The target is a putative 2'-deoxynucleoside 5'-phosphate N-hydrolase 1, possibly just one domain of it, and the binder is a nanobody.

Target sequence: MKIYFAGSISGGRADVGFYKELISYLKNYGEVLTEFIGDDSLLVTGETNVSDKQIHDRDLDWLFKADVLVAEVSTPSLGVGYEIGRSIENDKNVLCLYKQKEGKRLSAMIAGCDTIQTERYSDLENAKAIIHRFFESL

Starting nanobody: QVQLQESGGGLVQAGGSLRLSCAASGTIFSRLYLGWYRQAPGKERELVAGITERGAPLYADSVKSRFTISRDNAKNTVYLQMNSLKPEDTAVYYCAAIDFASASKTYWGQGTQVTVSS

This is the structural model for those sequences.
């Protein structure tokens, strides 16, 4: 099974650390395709010799090779939202992981979509349990 | 409010076996996701095994084929059968439960000590 992992990069190194723990756990279920593997400096500063078109086309190629999208949606991201939309249109299984933040709520465009499995989590162990349930149900 | 009570820990020689039990109360047991976690001194708490509401198990690589998680909904109890124990398995073992119908909060037991002597 191939799994595409998406998350917002706007939270910096702290979010990347959490994402790497999720990605490590997801490897129990298959090969993980994601931009969050490799050098942390590339994840924070972006890729210096790669055009926007090259990044877009690479990430979509990964997305379309994947059987499943797992998206961390706690921090809003246009890129993650775009990837979710492309996945739904291509009949991929989509899991969205959402940690409720005070005074914030998940976009109705994600929360109201019946073809997305959206699950609230409280901590890493809770997120792992959600992932286990999701893959068991496939 | 979910309450969890572990039992069955103790001292065992390497190569030996133990069975941990965790009795749950305060909710409908059959809808709980259940797990066993462990924490050795100076280390982070880590997943050992999980079991879904439907009974599908998952194991950490370090315990795969040696440990078995199971659930008995009639007894409101989750078990961890630990075989071929190694000194590296020495830790406090915690039962955990998640009720996804009730805001997905993780509930923890008090822990039970497992010590594997060489």
């Amino acid at each position: 099974m191939k799994i595409y992992f998406a998350g917002s990069i706007s939270g910096g190194r702290a979010d990347v650390g959490f994402y790497k723990e999720l990605i490590s756990y997801l490897k129990n279920y298959g090969e993980v395709l994601t931009e969050f593997i490799g050098d942390d400096s590339l994840l924070v500063t972006g890729e210096t010799n790669v055009s926007d078109k090259q990044i877009h086309d690479r990430d979509l190629d990964w997305l379309f090779k994947a059987d499943v999208l797992v998206a961390e949606v706690s921090t809003p991201s246009l890129g993650v939202g775009y990837e979710i939309g492309r996945s739904i249109e291509n009949d991929k299984n989509v899991l969205c992981l959402y940690k409720q933040k005070e005074g914030k709520r998940l976009s109705a465009m994600i929360a109201g979509c019946d073809t997305i499995q959206t699950e609230r989590y409280s901590d890493l162990e809770n997120a792992k349990a959600i992932i286990h349930r999701f893959f068991e149900s496939l | 409010q979910v309450q969890l009570q572990e039992s069955g820990g103790g001292l065992v020689q390497a190569g030996g076996s133990l069975r941990l039990s965790c009795a749950a109360s305060g909710t409908i047991f059959s809808r709980l996701y259940l797990g066993w976690y462990r924490q050795a001194p100076g280390k982070e708490r880590e997943l050992v095994a999980g079991i879904t509401e439907r009974g599908a198990p998952l194991y950490a690589d370090s315990v795969k084929s040696r440990f078995t998680i199971s659930r008995d909904n009639a007894k409101n109890t989750v078990y961890l059968q630990m075989n071929s124990l190694k000194p590296e398995d020495t830790a406090v073992y915690y039962c955990a439960a998640i009720d996804f119908a009730s805001a997905s909060k993780t509930y923890w037991g008090q822990g039970t000590q497992v010590t594997v002597s060489s």

The site is mostly helical. It takes in target residues from E21 to Y29 and from E125 to E136, along with strand residue R120 and the loop from Y121 to D123. Numbering is sequential along each chain and follows no antibody scheme.

Every structure here is a model, and every statement about binding is a prediction drawn from the modeled interface, with nothing measured. Each step alters the baseline, the best design so far.

## Step 1: E53I and T106I

The binder's E53, in CDR2, forms a salt bridge with the target's R133, while T106, in CDR3, only grazes target residues S122, D123 and N126. The paired change is predicted to hurt binding badly, and both substitutions are dropped.

The variant has no reliable placement on the target. Isoleucine cannot pair with arginine's positive charge, which is a plausible cause, but this step cannot separate the two substitutions.

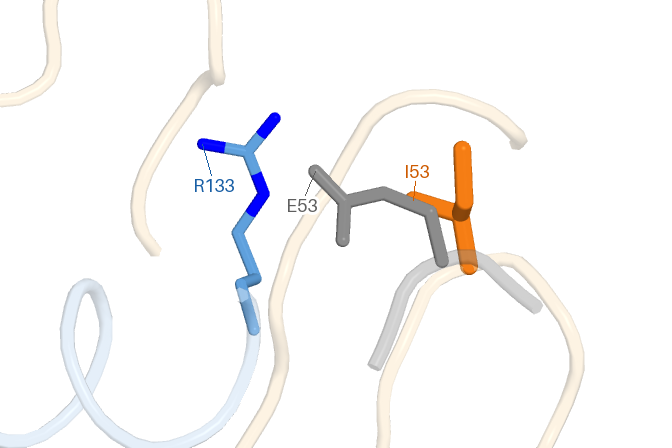
E53I laid onto the baseline pose near R133, with the old side chain in gray, the new one in orange and the target in blue. These views use one predicted model apiece and draw its polar contacts as dashes; the discussion ignores those that don't recur across predictions.

## Step 2: Y33K

Y33, in the binder's CDR1, lies against the target's A129, H132 and R133 and hydrogen bonds to H132. The predicted effect of Y33K on affinity is strongly detrimental, so tyrosine stays.

No trustworthy pose emerges. Lysine gives up the broad aromatic face and would bring a positive charge close to R133, and either could account for the loss.

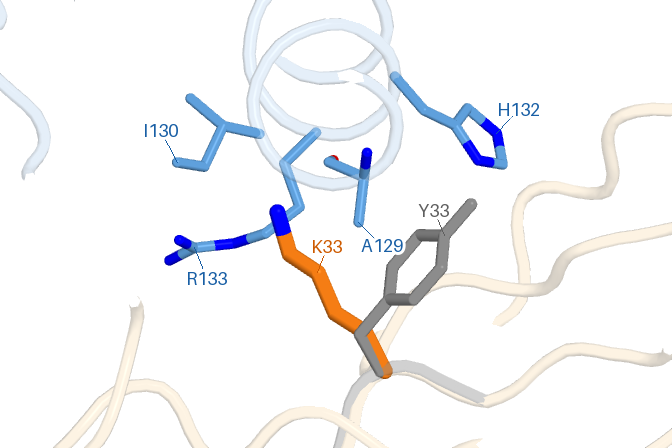
Y33K laid onto the baseline pose, with target residues A129, I130, H132 and R133.

## Step 3: F100W

The binder's F100, in CDR3, rests on the target's A129, I130 and R133. Applied to this design, F100W yields a binder predicted to be about equivalent to the baseline, and it is not kept.

Tryptophan covers the same residues. Elsewhere, the binder's T52 gains a hydrogen bond to the target's E136, and Y33 loses its packing against R133. The patch seems to have room for a larger ring without rewarding it.

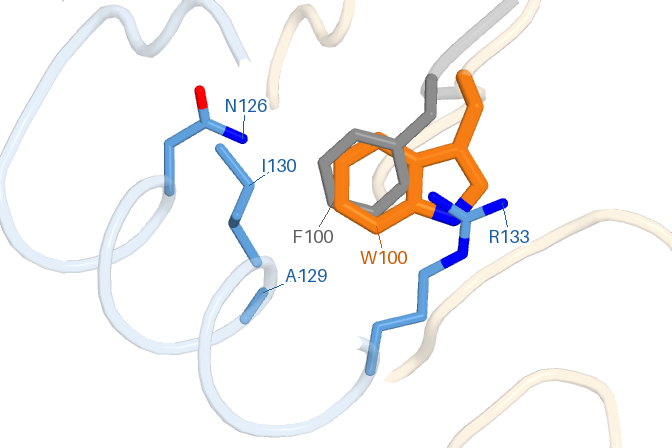
F100W beside target residues N126, A129, I130 and R133.

## Step 4: F100Y

The same phenylalanine, on its patch of A129, I130 and R133, now acquires a hydroxyl. Introduced into the binder, F100Y gives a predicted affinity that is compromised, so F100 remains.

The model cannot settle on a pose. Since the larger tryptophan is tolerated, bulk alone is an unlikely explanation. The hydroxyl at the ring's tip may instead be poorly accommodated, as a polar group is costly to bury without a good partner.

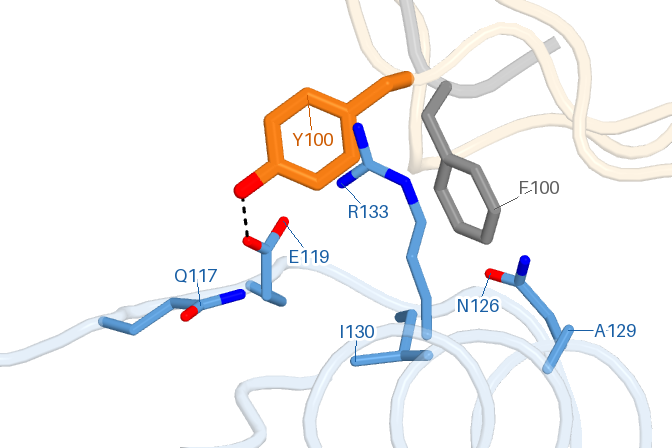
F100Y with target residues including N126, A129, I130 and R133.

## Step 5: E53D and T106I

This step shortens the binder's E53, the salt bridge partner of R133, and again replaces T106 at the edge of the target's S122, D123 and N126. Judged against the baseline, the predicted effect on binding is a large reduction, and neither substitution is kept.

There is no dependable pose to inspect. Aspartate keeps the charge but is one carbon shorter, so it may not reach R133 well. T106I could also be responsible.

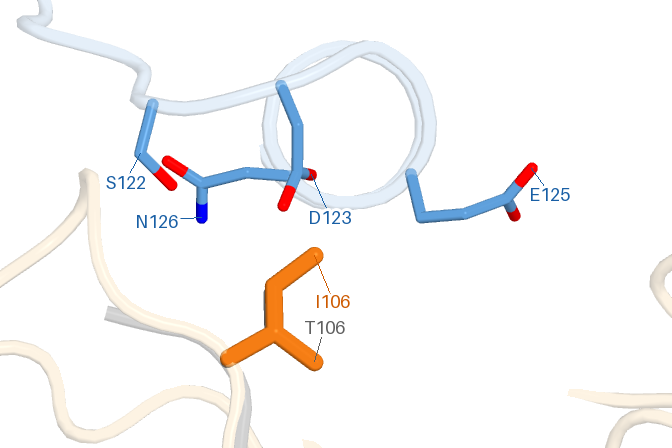
T106I laid onto the baseline pose, with target residues S122, D123, E125 and N126.

## Step 6: E53T

Here the binder's E53 changes alone, trading the side chain that pairs with R133 for a short, neutral one. If E53T is made, the binder is predicted to bind the target far worse, so the baseline stands.

The pose is again uncertain, but this time the loss belongs to position 53. A need for both negative charge and reach would fit isoleucine, aspartate and threonine alike. The effect of T106I by itself remains unknown.

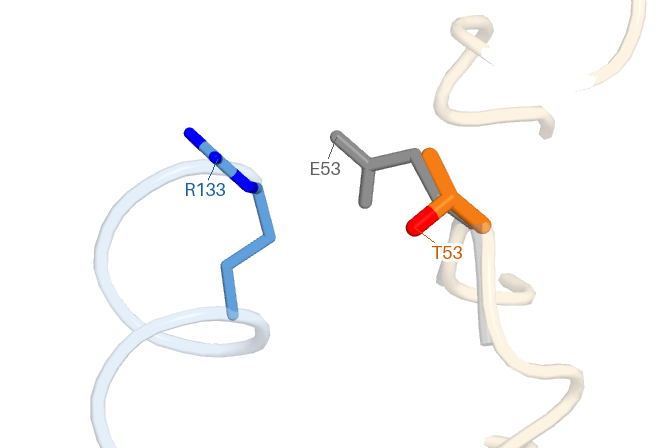
E53T laid onto the baseline pose beside the target's R133.

## Step 7: A56I

The binder's A56, in CDR2, touches the target's E136 and hydrogen bonds to H132 through its backbone. The A56I change is predicted to hurt binding severely and is discarded.

The variant cannot be placed with confidence. The backbone bond suggests that this loop runs very close to the target helix, where a bulky, branched side chain may push the two apart.

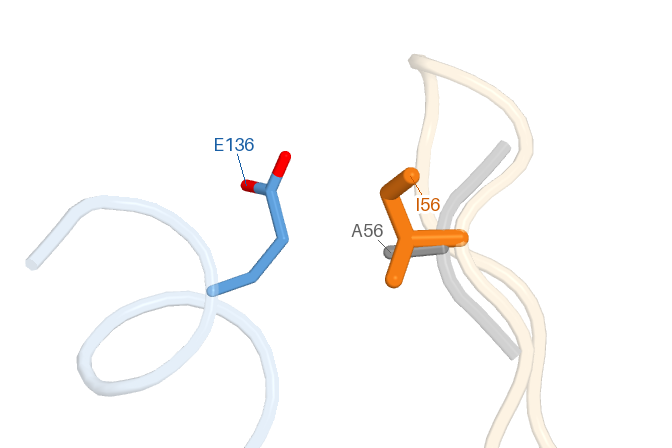
A56I next to the target's E136.

## Step 8: I98N

I98, in the binder's CDR3, presses its nonpolar side chain against the target's polar N126. The expected effect of I98N on affinity is beneficial, and this design becomes the baseline.

N98 hydrogen bonds to N126, so matching one amide with another is a likely reason. The rest of the interface also shifts. The binder's T52 gains a hydrogen bond to E136 and its L58 reaches N28, while Y37 loses its hydrogen bond to E125 and S104 its backbone bond to N126. The gain may reflect this whole adjustment.

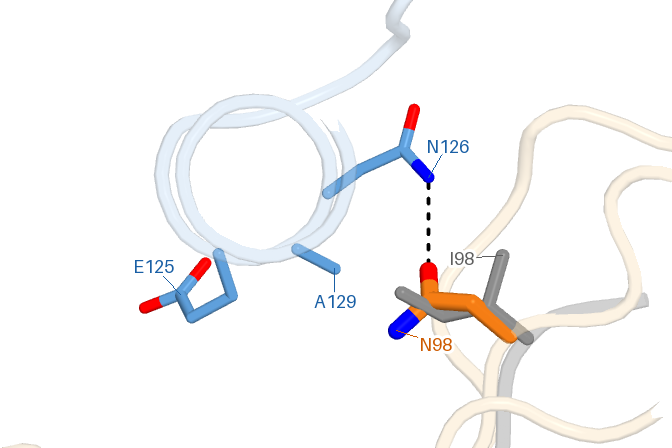
I98N with target residues E125, N126 and A129.

## Step 9: P57N and L58I

In the binder's CDR2, P57 only brushes the target's H132, while L58 nestles against Y25, N28, Y29 and H132. Applied together, P57N and L58I yield a binder predicted to be tighter, and both are carried forward.

The new residues touch the same partners as the old, and the binder's S104 gains a hydrogen bond to N126. The local contacts do not explain the improvement. Removing proline may relax the backbone, or isoleucine may fit the aromatic patch better, but neither substitution can be credited alone.

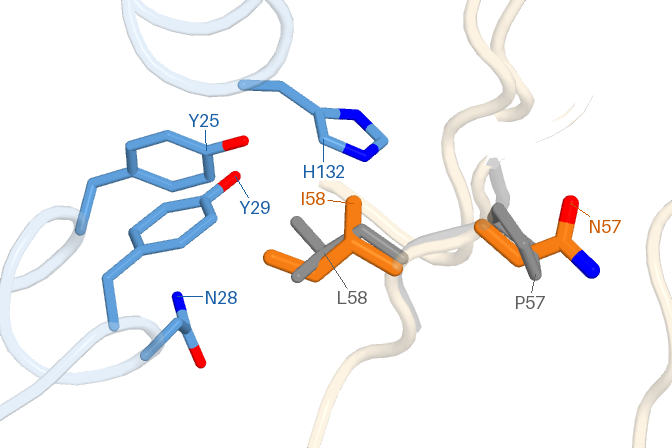
L58I and P57N with target residues Y25, N28, Y29 and H132.

## Step 10: I51V

The binder's I51, in CDR2, has only marginal contact with the target's H132. Introduced into the baseline, I51V gives a predicted affinity that is essentially conserved, and isoleucine is retained.

Valine is just as peripheral to H132. Trimming one carbon from a residue so little involved in the interface probably changes little for the target.

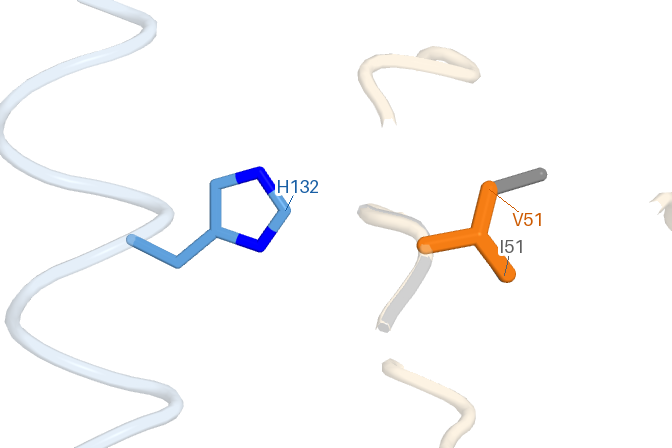
I51V near the target's H132.

## Step 11: N57S

The binder's recently added N57 sits at the fringe of the target's H132. The predicted effect of N57S on binding, judged against the baseline, is neutral, so N57 stays.

Serine makes the same faint contact. This suggests that the gain in step 9 does not depend on asparagine's amide, though it leaves open whether losing proline matters.

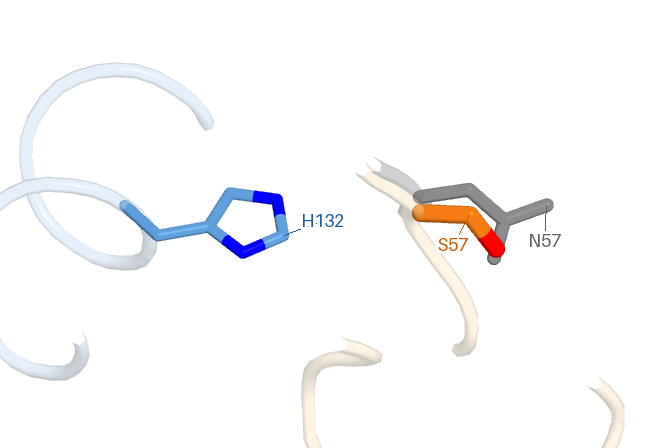
N57S near the target's H132.

## Step 12: A101E

A101 follows F100 in the binder's CDR3 and has no steady contact with the target. If A101E is made, the binder is expected to bind far worse, and the substitution is dropped.

The model finds no convincing pose, and the contacts offer no explanation. One possibility is that a longer, charged side chain disturbs the loop that presents F100.

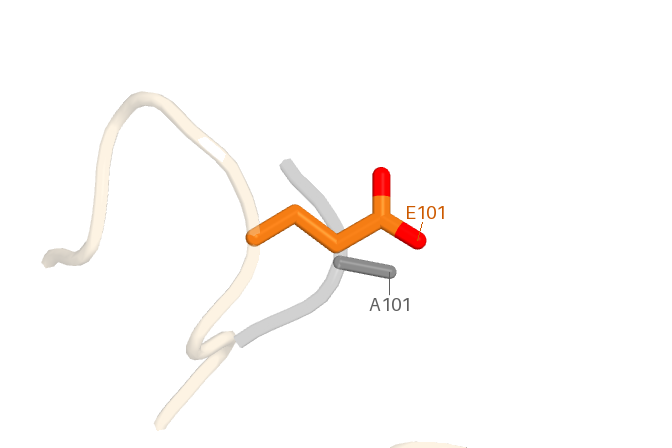
A101E laid onto the baseline pose, with no target residue close enough to draw.

## Step 13: I58Y

The binder's I58 fits against the target's Y25, N28, Y29 and H132. The I58Y change is predicted to hurt binding sharply, so I58 remains.

No reliable pose results. Although an aromatic residue might seem a natural match for these rings, the spot accepts leucine and isoleucine and may be too tight for a long, rigid tyrosine with a polar tip.

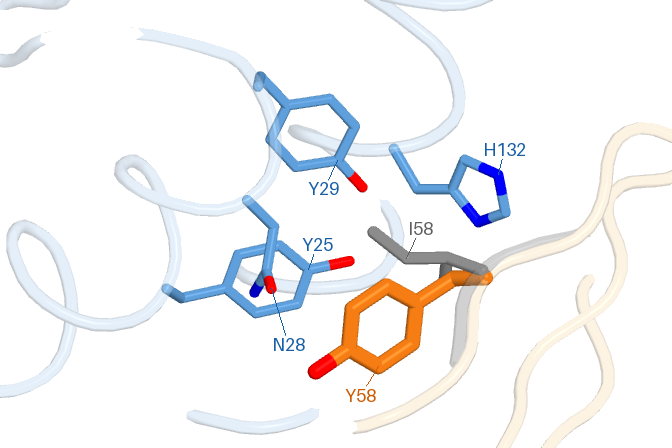
I58Y laid onto the baseline pose, with target residues Y25, N28, Y29 and H132.

## Step 14: S104V

In the baseline, the binder's S104, in CDR3, hydrogen bonds to the target's N126 and the backbone of R120, and its own backbone bonds to S122. The predicted effect of S104V on affinity is beneficial, making this the new baseline.

Valine keeps the backbone bond to S122 and gives up the others to lie against R120, Y121 and S122. Elsewhere, the binder's framework residue R45 gains a salt bridge with E125. Serine's hydrogen bonds may be worth little when water can replace them, so the added packing and charge pairing plausibly outweigh them.

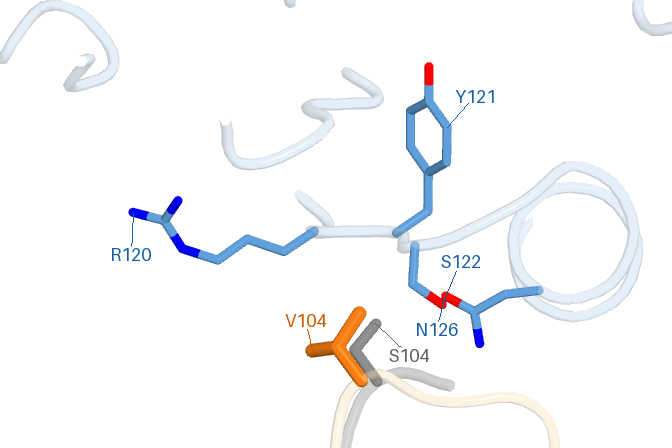
S104V with target residues R120, Y121, S122 and N126.

## Step 15: I58E

The binder's I58 now contacts the target's N28, Y29 and H132. Applied to this design, I58E yields a binder predicted to be much looser, and it is not adopted.

The variant has no dependable pose. Glutamate would probably bury a charge on a largely aromatic surface. Together with the tyrosine result, this points to a preference for a medium-sized aliphatic side chain.

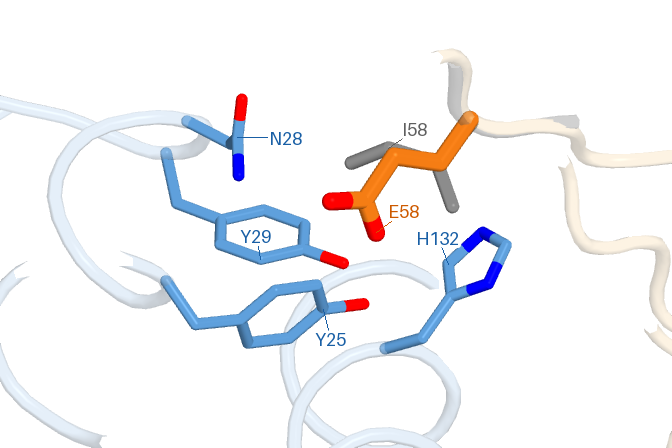
I58E laid onto the baseline pose, with target residues Y25, N28, Y29 and H132.

## What this target wants

The best design comes from step 14 and carries P57N, L58I, I98N and S104V. It is predicted to bind far better than the starting nanobody, with a confidently modeled interface.

Final nanobody: QVQLQESGGGLVQAGGSLRLSCAASGTIFSRLYLGWYRQAPGKERELVAGITERGANIYADSVKSRFTISRDNAKNTVYLQMNSLKPEDTAVYYCAANDFASAVKTYWGQGTQVTVSS

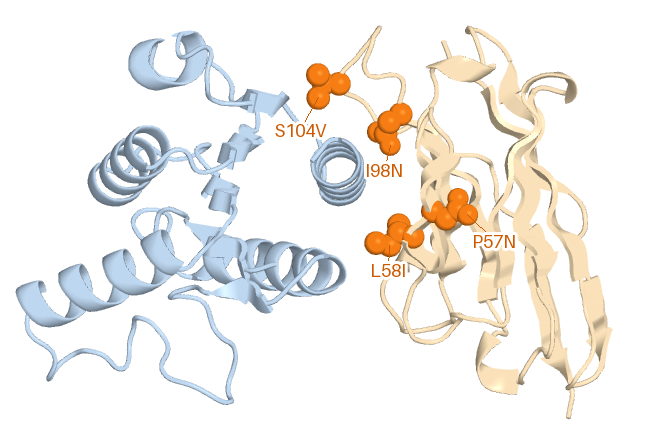
The final complex, with the target in pale blue, the binder in pale orange and the side chains that differ from the start as orange spheres.

The predictions favor a binder centered on the target helix bearing A129, H132 and R133. On the binder, that means tyrosine at 33 to pack and hydrogen bond with H132, glutamate at 53 to pair with R133, and phenylalanine or tryptophan at 100 to cover A129 and I130.

Around this core, they favor a small residue at binder position 56, isoleucine or leucine at 58 against the target's Y29 and H132, and valine at 104 against R120 to S122. Asparagine is preferred to isoleucine at 98, although its bond to N126 is not a steady feature of the final model. The binder's framework residues Y37, R45 and W108 meet the target's E125, while positions 51 and 57 tolerate the conservative swaps tried.

The predictions argue against lysine at binder position 33, shortening or neutralizing E53, added bulk at 56, tyrosine or glutamate at 58, and tyrosine at 100. They also disfavor glutamate at 101, a reminder that a residue with no steady target contact is not necessarily free to change.